# Mutating an antibody Fv against a DUF4326 domain-containing protein

The target is a DUF4326 domain-containing protein: MPKVLNKKHDTIPLGEAVYIGRPTVYGNPFIIGQHGDRDEVIRKYAEYLIQNPDLMKQVRSELRGKDLVCWCAPEPCHGDVLLYYANFEEY

The starting Fv, numbered sequentially along each chain: VH: EVQLVQSGAEVKKPGSSVKVSCKASGYTFTDYEMHWVRQAPGQGLEWIGEIDPEEGVTNYNQKFKDRATLTVDKSTSTAYMELSSLRSEDTAVYYCARMNIADTVVDDKIIWGQGTLVTVSS VL: DIQMTQSPSSVSASVGDRVTITCKASQGKIPNPAWYQQKPGKSPKLLIYARNKRASGVPSRFSDSGSGTDFTLTISSLQPEDFATYFCQQFHGLTFTFGGGTKVEIK

Computed backbone of the complex, before any changes:
């Protein structure tokens, strides 16, 4: 099952994971302290992704089945949102 | 103000080593990765590697992993890049650059040092 | 490591021309690259990141596009101050390598 990995602490399989931090398109544009606490910026990221259908399409096509690399795991972060939408199948 | 100030130019002989410093100020040093990039005269940018200053975790371009060593000194907010077994092809301007580490940091500006010319000649 | 093949290596163009610069990744499905401008004797300057996000002070004539392996920086109407070398930088896994650069010369 795909998971969010911490770039500092986890062993990252070569070629099997995608970096999702800034400055990539997957980075969270909402900053803790400026745009809310951790939970608020994650909620804002989810809304941002839903309101950006081109990015959502890219997430589903490019991130599905991939481990995601960020700095935050095991703390909650935007990587959890990306995992959900990348791997969620509607039937 | 965020600044990265690098050590001065160096002239080295083939086979020796060089250690370039990059002193950071104006931000929390351990919140951002430090990247090292070089540029040979008339050439493009070449990524050497990166270091997480908090834990010292490094990642290297495969081309450099046997010769480059990235370190930090948290007490002085200074990053170092050491390149060993120097050759004339290593003549370049060496840059440090700060990039965002996490989605929790205050800003996402990418800041470059002024560059350090390293000349390798007989 | 992922190689980024940037083309053309140089271009000579007139003020007002549309200039297109391409970066191609050696492996598929990488995050969109960042784009940098570098003038002679200066450190690189971030232009665009995160697919069409312009850094502060970057004019709207700069844009990018692409996904997967093929990415493009466009200058819609070249200005005299756009004489510079342009680089892409890829972000995949643990390495963040650059394209070879494109030198834009004003006729």
């Amino acid at each position: 099952m795909p998971k969010v990995l911490n770039k500092k602490h986890d062993t990252i399989p070569l070629g099997e994971a995608v970096y999702i931090g800034r400055p990539t398109v997957y980075g969270n544009p909402f900053i803790i302290g400026q745009h809310g606490d951790r939970d608020e910026v994650i909620r804002k990221y989810a809304e941002y992704l839903i309101q950006n259908p081109d990015l959502m399409k890219q997430v589903r096509s490019e991130l599905r089945g991939k481990d995601l690399v960020c700095w935050c795991a095991p703390e909650p972060c935007h990587g959890d949102v990306l995992l959900y939408y990348a791997n969620f199948e509607e039937y | 103000e965020v600044q990265l100030v690098q050590s001065g130019a160096e002239v080295k002989k083939p086979g020796s080593s060089v250690k370039v410093s990059c002193k950071a100020s104006g931000y929390t040093f351990t919140d951002y990765e430090m990247h090292w990039v070089r540029q040979a005269p008339g050439q493009g940018l070449e990524w050497i590697g990166e270091i997480d200053p908090e834990e010292g975790v490094t990642n290297y371009n495969q081309k450099f992993k046997d010769r480059a060593t990235l370190t930090v000194d948290k007490s002085t907010s200074t990053a170092y890049m050491e390149l060993s077994s120097l050759r004339s092809e290593d003549t370049a301007v060496y840059y440090c650059a700060r990039m965002n580490i996490a989605d929790t940091v205050v800003d996402d500006k990418i800041i470059w040092g002024q560059g350090t010319l390293v000349t390798v000649s007989s | 490591d992922i190689q980024m093949t940037q083309s053309p290596s140089s271009v000579s163009a007139s003020v007002g021309d549309r200039v297109t610069i391409t970066c191609k990744a050696s492996q598929g499905k990488i995050p969109n690259p960042a784009w940098y401008q570098q003038k002679p004797g200066k450190s690189p300057k971030l232009l665009i990141y995160a697919r069409n996000k312009r850094a502060s002070g970057v004019p709207s004539r700069f844009s990018d596009s692409g996904s997967g392996t093929d990415f493009t920086l466009t200058i819609s109407s070249l200005q005299p101050e756009d004489f510079a070398t342009y680089f892409c930088q890829q972000f995949h896994g643990l390495t963040f390598t650059f394209g070879g650069g494109t030198k834009v010369e004003i006729k």

All structures and outcomes here are computed predictions, with no experimental check behind them.

## 1. VH V105I

VH V105, in CDR-H3, only grazes target R22 and I31. The likely effect of V105I is weaker binding, so the starting Fv remains the current lead. The variant cannot be placed reliably on the target, which leaves the cost of the extra carbon unexplained.

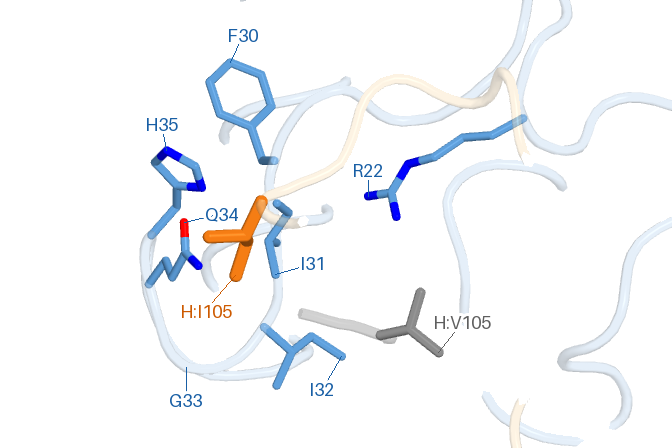
VH V105I overlaid on the earlier pose near target R22 and I31, with the old side chain gray, the new one orange and target residues blue. These views use one predicted model apiece and draw its polar contacts as dashes; the text counts only contacts that most of the models share.

## 2. VH I101V + VL P31S

VH I101 in CDR-H3 rests against target W71, and VL P31 in CDR-L1 against target V18 and T24. Computed against the current lead, the pair is strongly positive for binding, and both mutations carry forward.

VH V101 now lies against target R22, and VL S31 against target Y26. VH N100 also picks up target Y19, and the VH V105 backbone hydrogen-bonds to target R22. A smaller side chain and a backbone freed from proline may let the loops settle differently, but neither mutation is tested alone.

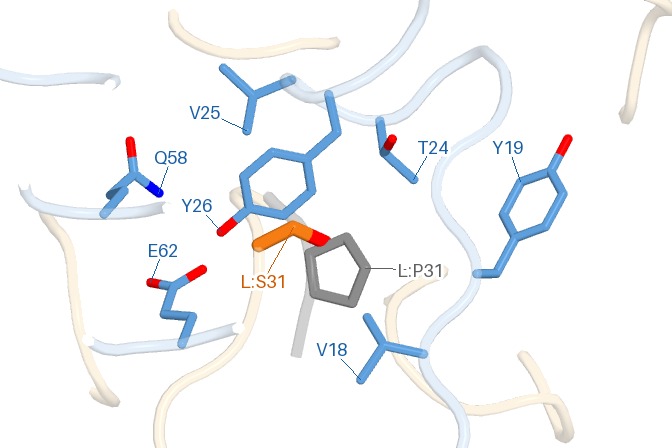
VL P31S with target V18, T24 and Y26.

## 3. VH N100P + VL H92Y

VH N100 contacts target Y19 and W71. VL H92, in CDR-L3, touches target V18 and shares a backbone hydrogen bond with target Y19. This form is predicted to grip far less tightly than the current lead and is dropped.

VH P100 trades both aromatics for target R22, while VL Y92 keeps target V18 and reaches target G15 but lacks the backbone bond. Both positions thus let go of target Y19, a plausible source of the loss.

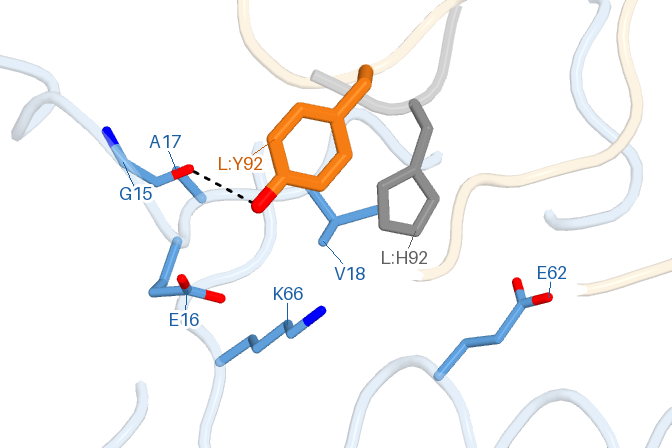
VL H92Y beside target G15 through V18.

## 4. VL I30K + VL F96M

VL I30 in CDR-L1 skims target Q58 and E62, and VL F96 in CDR-L3 leans on target Y19. The expected effect is much weaker binding, so the current lead stands.

VL K30 hydrogen-bonds through its backbone to target Q58 and E62, but VL M96 finds no lasting partner. The salt bridge from VH D52 to target K8 also goes. These losses may outweigh the new bonds, though the blame cannot be divided between the mutations.

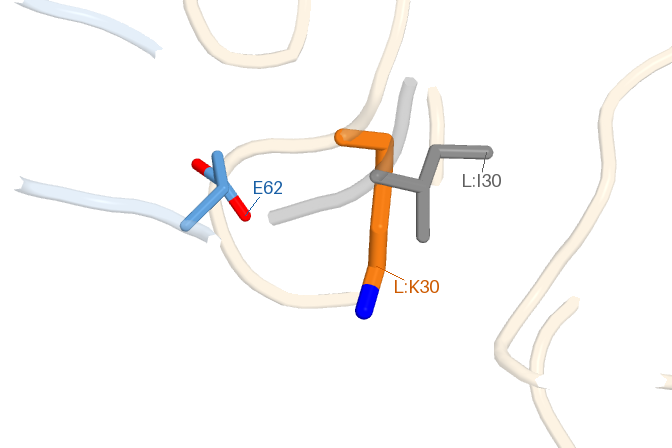
VL I30K near target E62.

## 5. VL N32T

VL N32 in CDR-L1 hydrogen-bonds to target Q58. Relative to the current lead, N32T computes as negative for binding and is not kept.

Threonine hardly reaches target Q58, and VL R51 loses contact with target L55. The shorter, branched side chain may be poorly placed to replace the amide's hydrogen bond in this background.

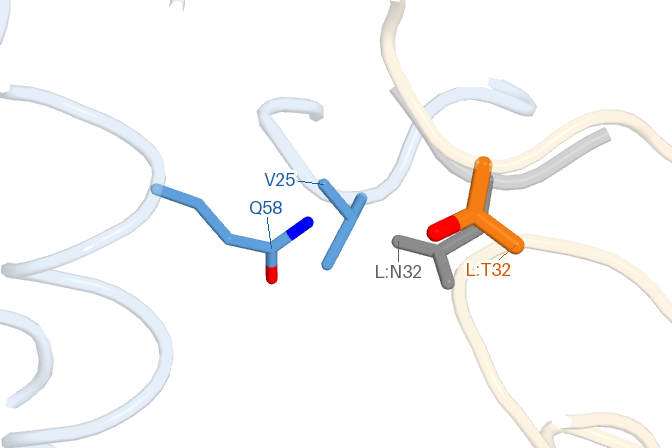
VL N32T with target V25 and Q58.

## 6. VH E33V + VH N100R + VH V106E

VH E33 in CDR-H1 forms a salt bridge with target K7 and touches target W71. In CDR-H3, N100 contacts target Y19 and W71, while V106 brushes target R22, I31 and Q34. The triple mutant is modelled to hold the target less tightly, so the current lead stays.

VH V33 cannot make the salt bridge, and VH E106 only grazes target Q34. VH R100 leaves the aromatics and puts a positive charge beside target R22. Removing an attraction while adding a repulsion is a likely explanation.

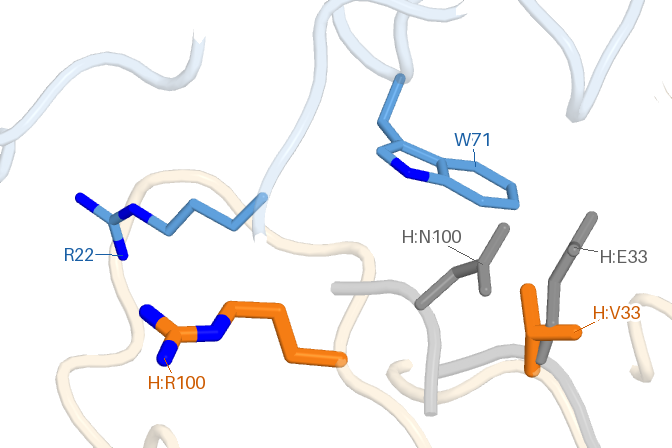
VH N100R + VH E33V near target R22 and W71, with the old binder overlaid on the new pose.

## 7. VH N100L

VH N100 presents a polar amide to target Y19 and W71. The predicted effect of leucine here is stronger binding, and this design becomes the current lead.

VH L100 keeps both partners. Nearby, VH D103 gains target W71 while giving up a hydrogen bond to target H78, and the VH V106 backbone bonds to target R22. This single mutation earns the credit, probably because a hydrocarbon side chain suits two aromatic rings and is cheaper to bury than an amide.

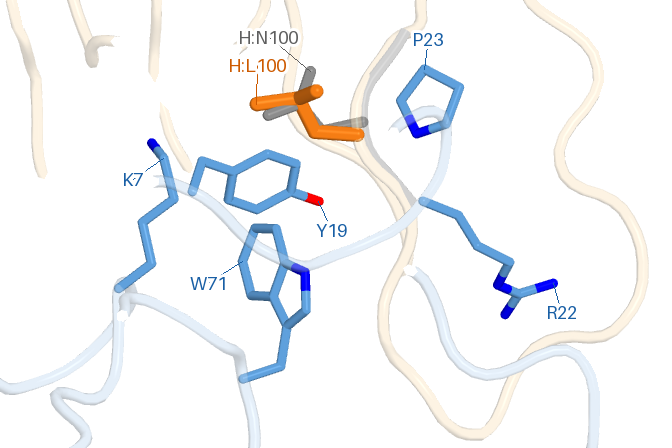
VH N100L with target Y19, R22 and W71.

## 8. VH V106T + VL T95P

VH V106 sits against target I31 and bonds to target R22 through its backbone. VL T95 in CDR-L3 has no consistent partner. The computed outcome against the current lead is negative for binding, and neither mutation is kept.

VH T106 retains the backbone bond but swaps target I31 for a hydrogen bond to target Q34. Nonpolar contact may be worth more here, or the proline may strain CDR-L3, where VL L94 loses target Y19.

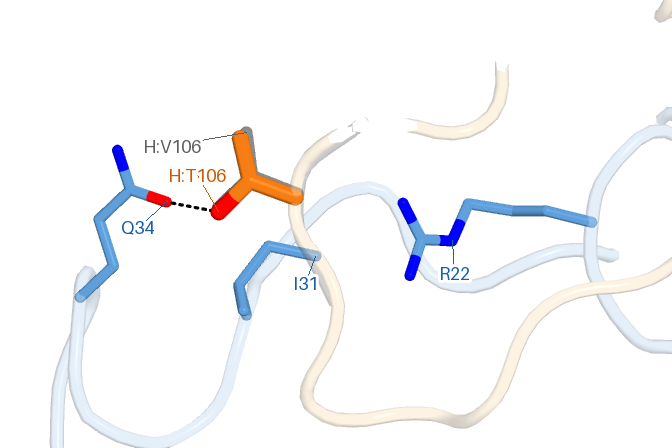
VH V106T with target R22, I31 and Q34.

## 9. VH M99L + VH A102P + VL G93V

In CDR-H3, M99 makes no stable target contact, and the A102 backbone bonds to target R22. VL G93 in CDR-L3 just reaches target A17. This form is predicted to grip more tightly, and all three mutations enter the current lead.

VH P102 keeps the backbone bond and adds contact with target W71, VL V93 meets target G15, and VH L99 grazes target P23. New backbone-to-backbone bonds join VH V101 to target R22 and VL L94 to target L14. Adding proline and removing glycine may steady both loops in useful shapes, though the individual contributions are unknown.

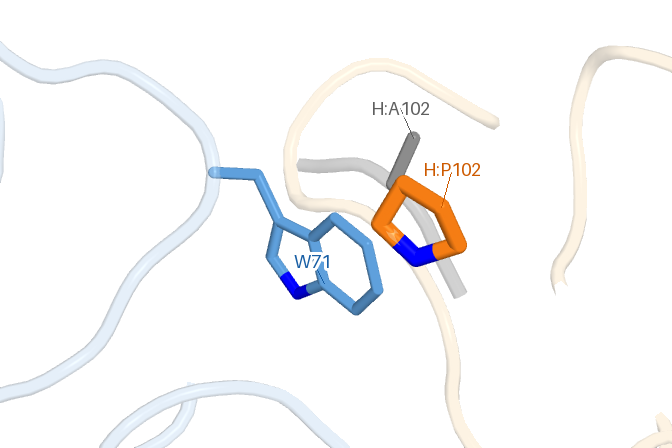
VH A102P beside target W71.

## 10. VL N32L

VL N32 still hydrogen-bonds to target Q58. With N32L, binding is expected to get neither stronger nor weaker, and the current lead keeps asparagine.

Leucine loses that bond, while VL A50 gains target V25 and VL F91 gains target Y19, among other shifts. The bond therefore looks replaceable. Threonine also loses it, in an earlier background, and the contacts do not clearly explain the different outcomes.

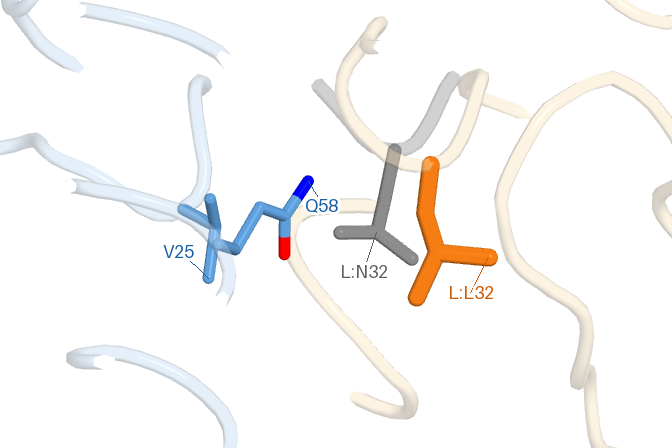
VL N32L with target V25 and Q58.

## 11. VL I30T

VL I30 makes only glancing contact with target E62. Computed against the current lead, I30T is flat for binding and is not adopted.

Threonine touches target E62 just as lightly. This side chain seems peripheral enough for a small polar replacement to matter little.

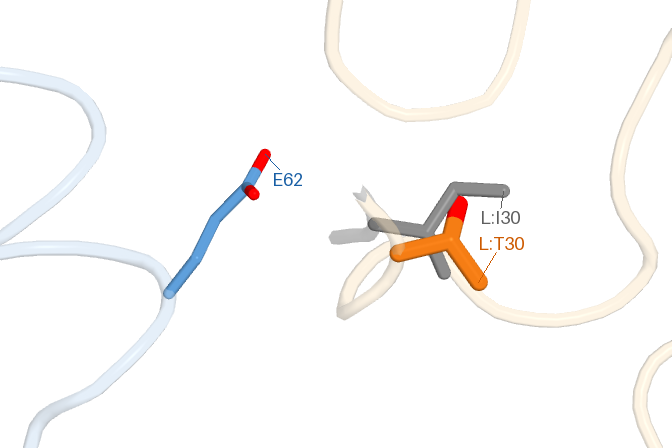
VL I30T near target E62.

## 12. VH E55K + VL L94Y

VH E55 in CDR-H2 skims target K8 and H9. VL L94 nestles among target K7, L14, Y19 and V69, with a backbone bond to target L14. The double mutant is predicted to grip less tightly than the current lead and is set aside.

VH K55 hydrogen-bonds to target H9, but VL Y94 retains only contact with target L14, and VL H92 loses target V18 and Y19. Tyrosine may be too bulky for leucine's niche. A positive charge near the target's lysines could also contribute.

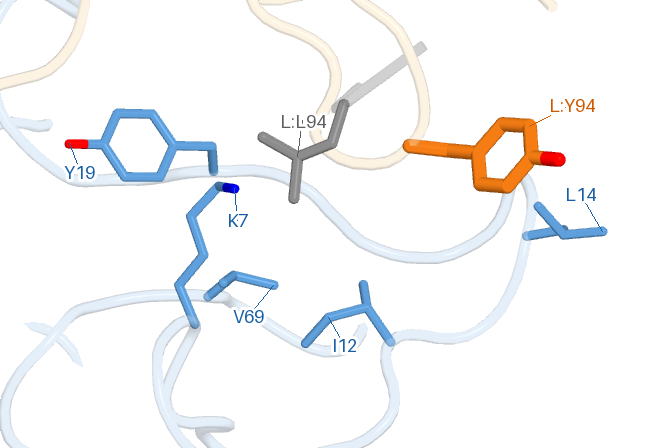
VL L94Y with target K7, L14, Y19 and V69.

## 13. VL V93Q

VL V93 rests on target G15. The modelled effect of V93Q is essentially unchanged binding, so valine stays in the current lead.

Glutamine spreads along target G15 through V18 and adds hydrogen bonds to the target backbone. Next door, however, VL L94 loses both its contact and its bond with target L14. The gains and losses may simply cancel.

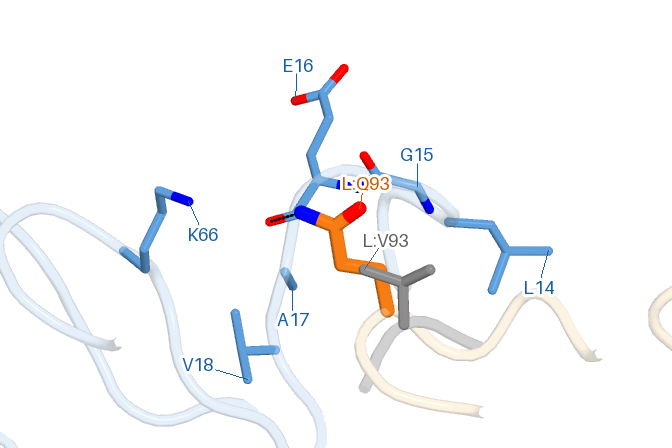
VL V93Q alongside target L14 through V18.

## 14. VH V101Y + VH T104G

VH V101 lies against target R22 and pairs with its backbone, while VH T104 grazes target I31. Versus the current lead, the computed result is negative for binding, and both mutations are dropped.

VH Y101 keeps those interactions and adds target P23 and W71. VH G104 brushes target R22, and VH V106 loses target Q34. The contacts explain little here; glycine might loosen CDR-H3, or the large ring might fit with strain.

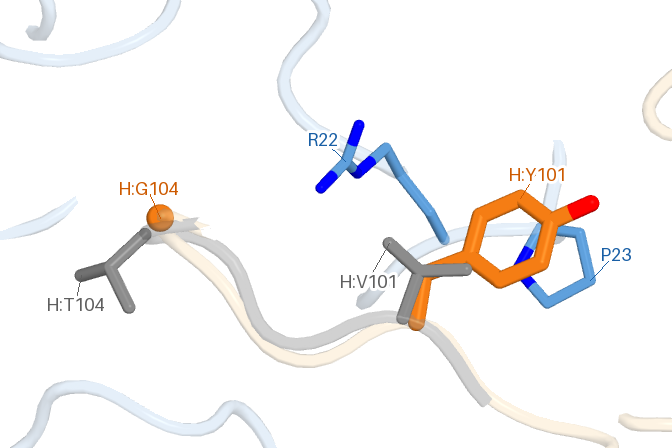
VH V101Y + VH T104G with target R22 and P23.

## 15. VH E55D + VH L100P + VL T95P

VH E55 lightly touches target K8 and H9, VH L100 sits against target Y19 and W71, and VL T95 now contacts target L14. This form is expected to grip far less tightly, leaving the current lead in place.

VH D55 behaves much like glutamate, but both prolines keep only faint contacts, and VH V101 loses its hold on target R22. Proline at VH 100 appears in both this large drop and design 3, suggesting that it distorts CDR-H3, although neither design isolates it.

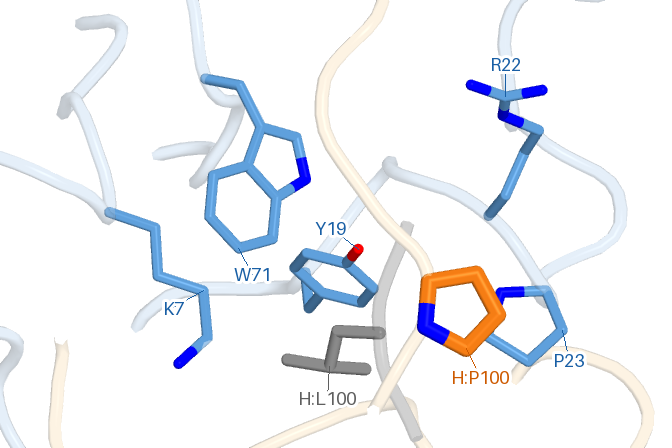
VH L100P with target Y19, R22 and W71.

## 16. VH V106Q + VL A50W

VH V106 contacts target I31 and Q34, and VL A50 in CDR-L2 skims target P23 through V25. The predicted effect is weaker binding, so the current lead is unchanged.

VL W50 covers target R22 through V25 plus P29 and hydrogen-bonds to the target backbone. VH Q106 keeps only target I31. The added contacts would suggest a gain, so the cause is unclear: tryptophan may crowd the site, or losing valine may cost more than the ring returns.

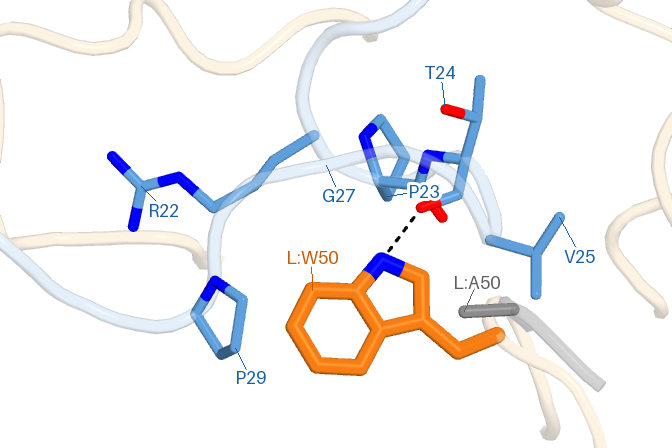
VL A50W with target R22 through V25 and P29.

## 17. VH P102N + VL T95L

VH P102 touches target W71 and bonds to target R22 through its backbone. VL T95 rests on target L14. Computed against the current lead, the pair is negative for binding and is not kept.

VH N102 preserves both interactions, but VL L95 only grazes target L14 and G15, and VL L94 lets go of target L14. Looser seating of CDR-L3 or the loss of proline's rigidity could be responsible.

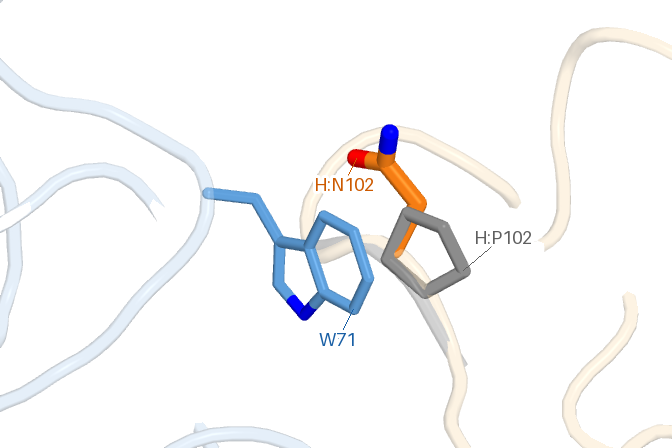
VH P102N beside target W71.

## 18. VL H92R

VL H92 lies against target V18 and pairs with the backbone of target Y19. The H92R form is predicted to grip less tightly, so the current lead keeps histidine.

Arginine loses both interactions and merely brushes target E16 and A17. Tyrosine in design 3 also lacks the backbone bond, which suggests that histidine's compact ring helps position the main chain.

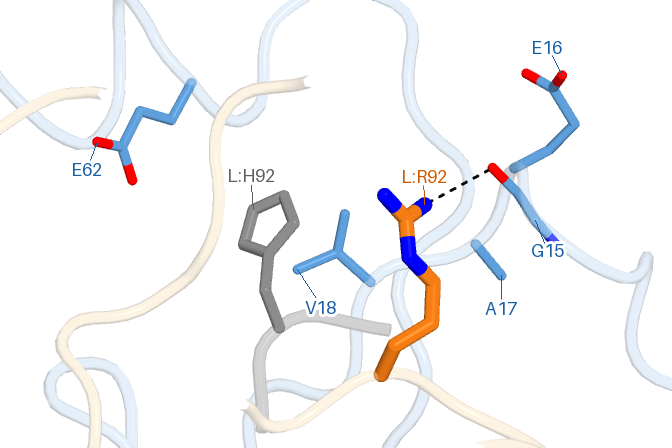
VL H92R beside target G15 through V18.

## The best design and what this target wants

Design 9 is the best overall, carrying VH M99L + N100L + I101V + A102P and VL P31S + G93V. It is predicted to bind far better than the starting Fv, with a confidently modelled interface.

Its sequence: VH: EVQLVQSGAEVKKPGSSVKVSCKASGYTFTDYEMHWVRQAPGQGLEWIGEIDPEEGVTNYNQKFKDRATLTVDKSTSTAYMELSSLRSEDTAVYYCARLLVPDTVVDDKIIWGQGTLVTVSS VL: DIQMTQSPSSVSASVGDRVTITCKASQGKISNPAWYQQKPGKSPKLLIYARNKRASGVPSRFSDSGSGTDFTLTISSLQPEDFATYFCQQFHVLTFTFGGGTKVEIK

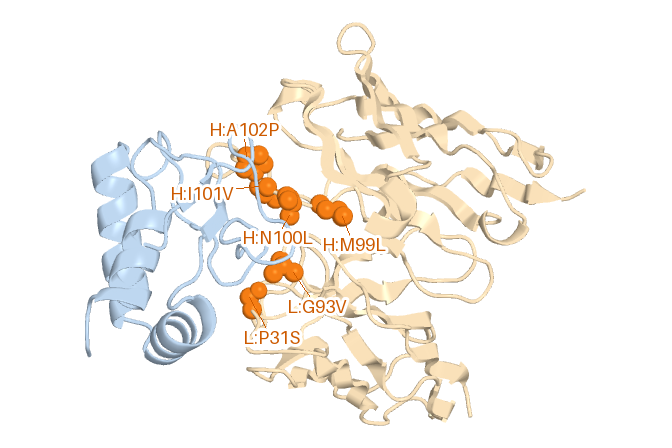
The final complex, with the target pale blue, the binder pale orange and side chains that differ from the start as orange spheres.

The predictions favor a compact, nonpolar stretch of CDR-H3 against target Y19, R22 and W71. Leucine at VH 100 has the clearest support. VH V101 and P102, which arrive alongside other mutations, hold target R22 through backbone bonds. Valine also looks preferable at VH 106 beside target I31, though its polar replacements are never tested alone.

Around that core, the favored design keeps acidic side chains facing the target's lysines: VH E33 and E50 at target K7, and VH D52 and E54 at target K8. In CDR-L3, it keeps H92 paired with target Y19 and a leucine at 94 among target L14, Y19 and V69. VL S31 meets target Y26. There is some predicted tolerance for threonine at VL 30, leucine at VL 32 and glutamine at VL 93.

The predictions argue directly against VH V105I, VL N32T and VL H92R. Less directly, they disfavor proline or arginine at VH 100, proline at VL 95, the VL I30K + F96M pair, and bulky aromatics at VH 101 or VL 50, 92 and 94. A side chain that touches more of this target does not necessarily improve predicted binding, so check what its neighbors give up.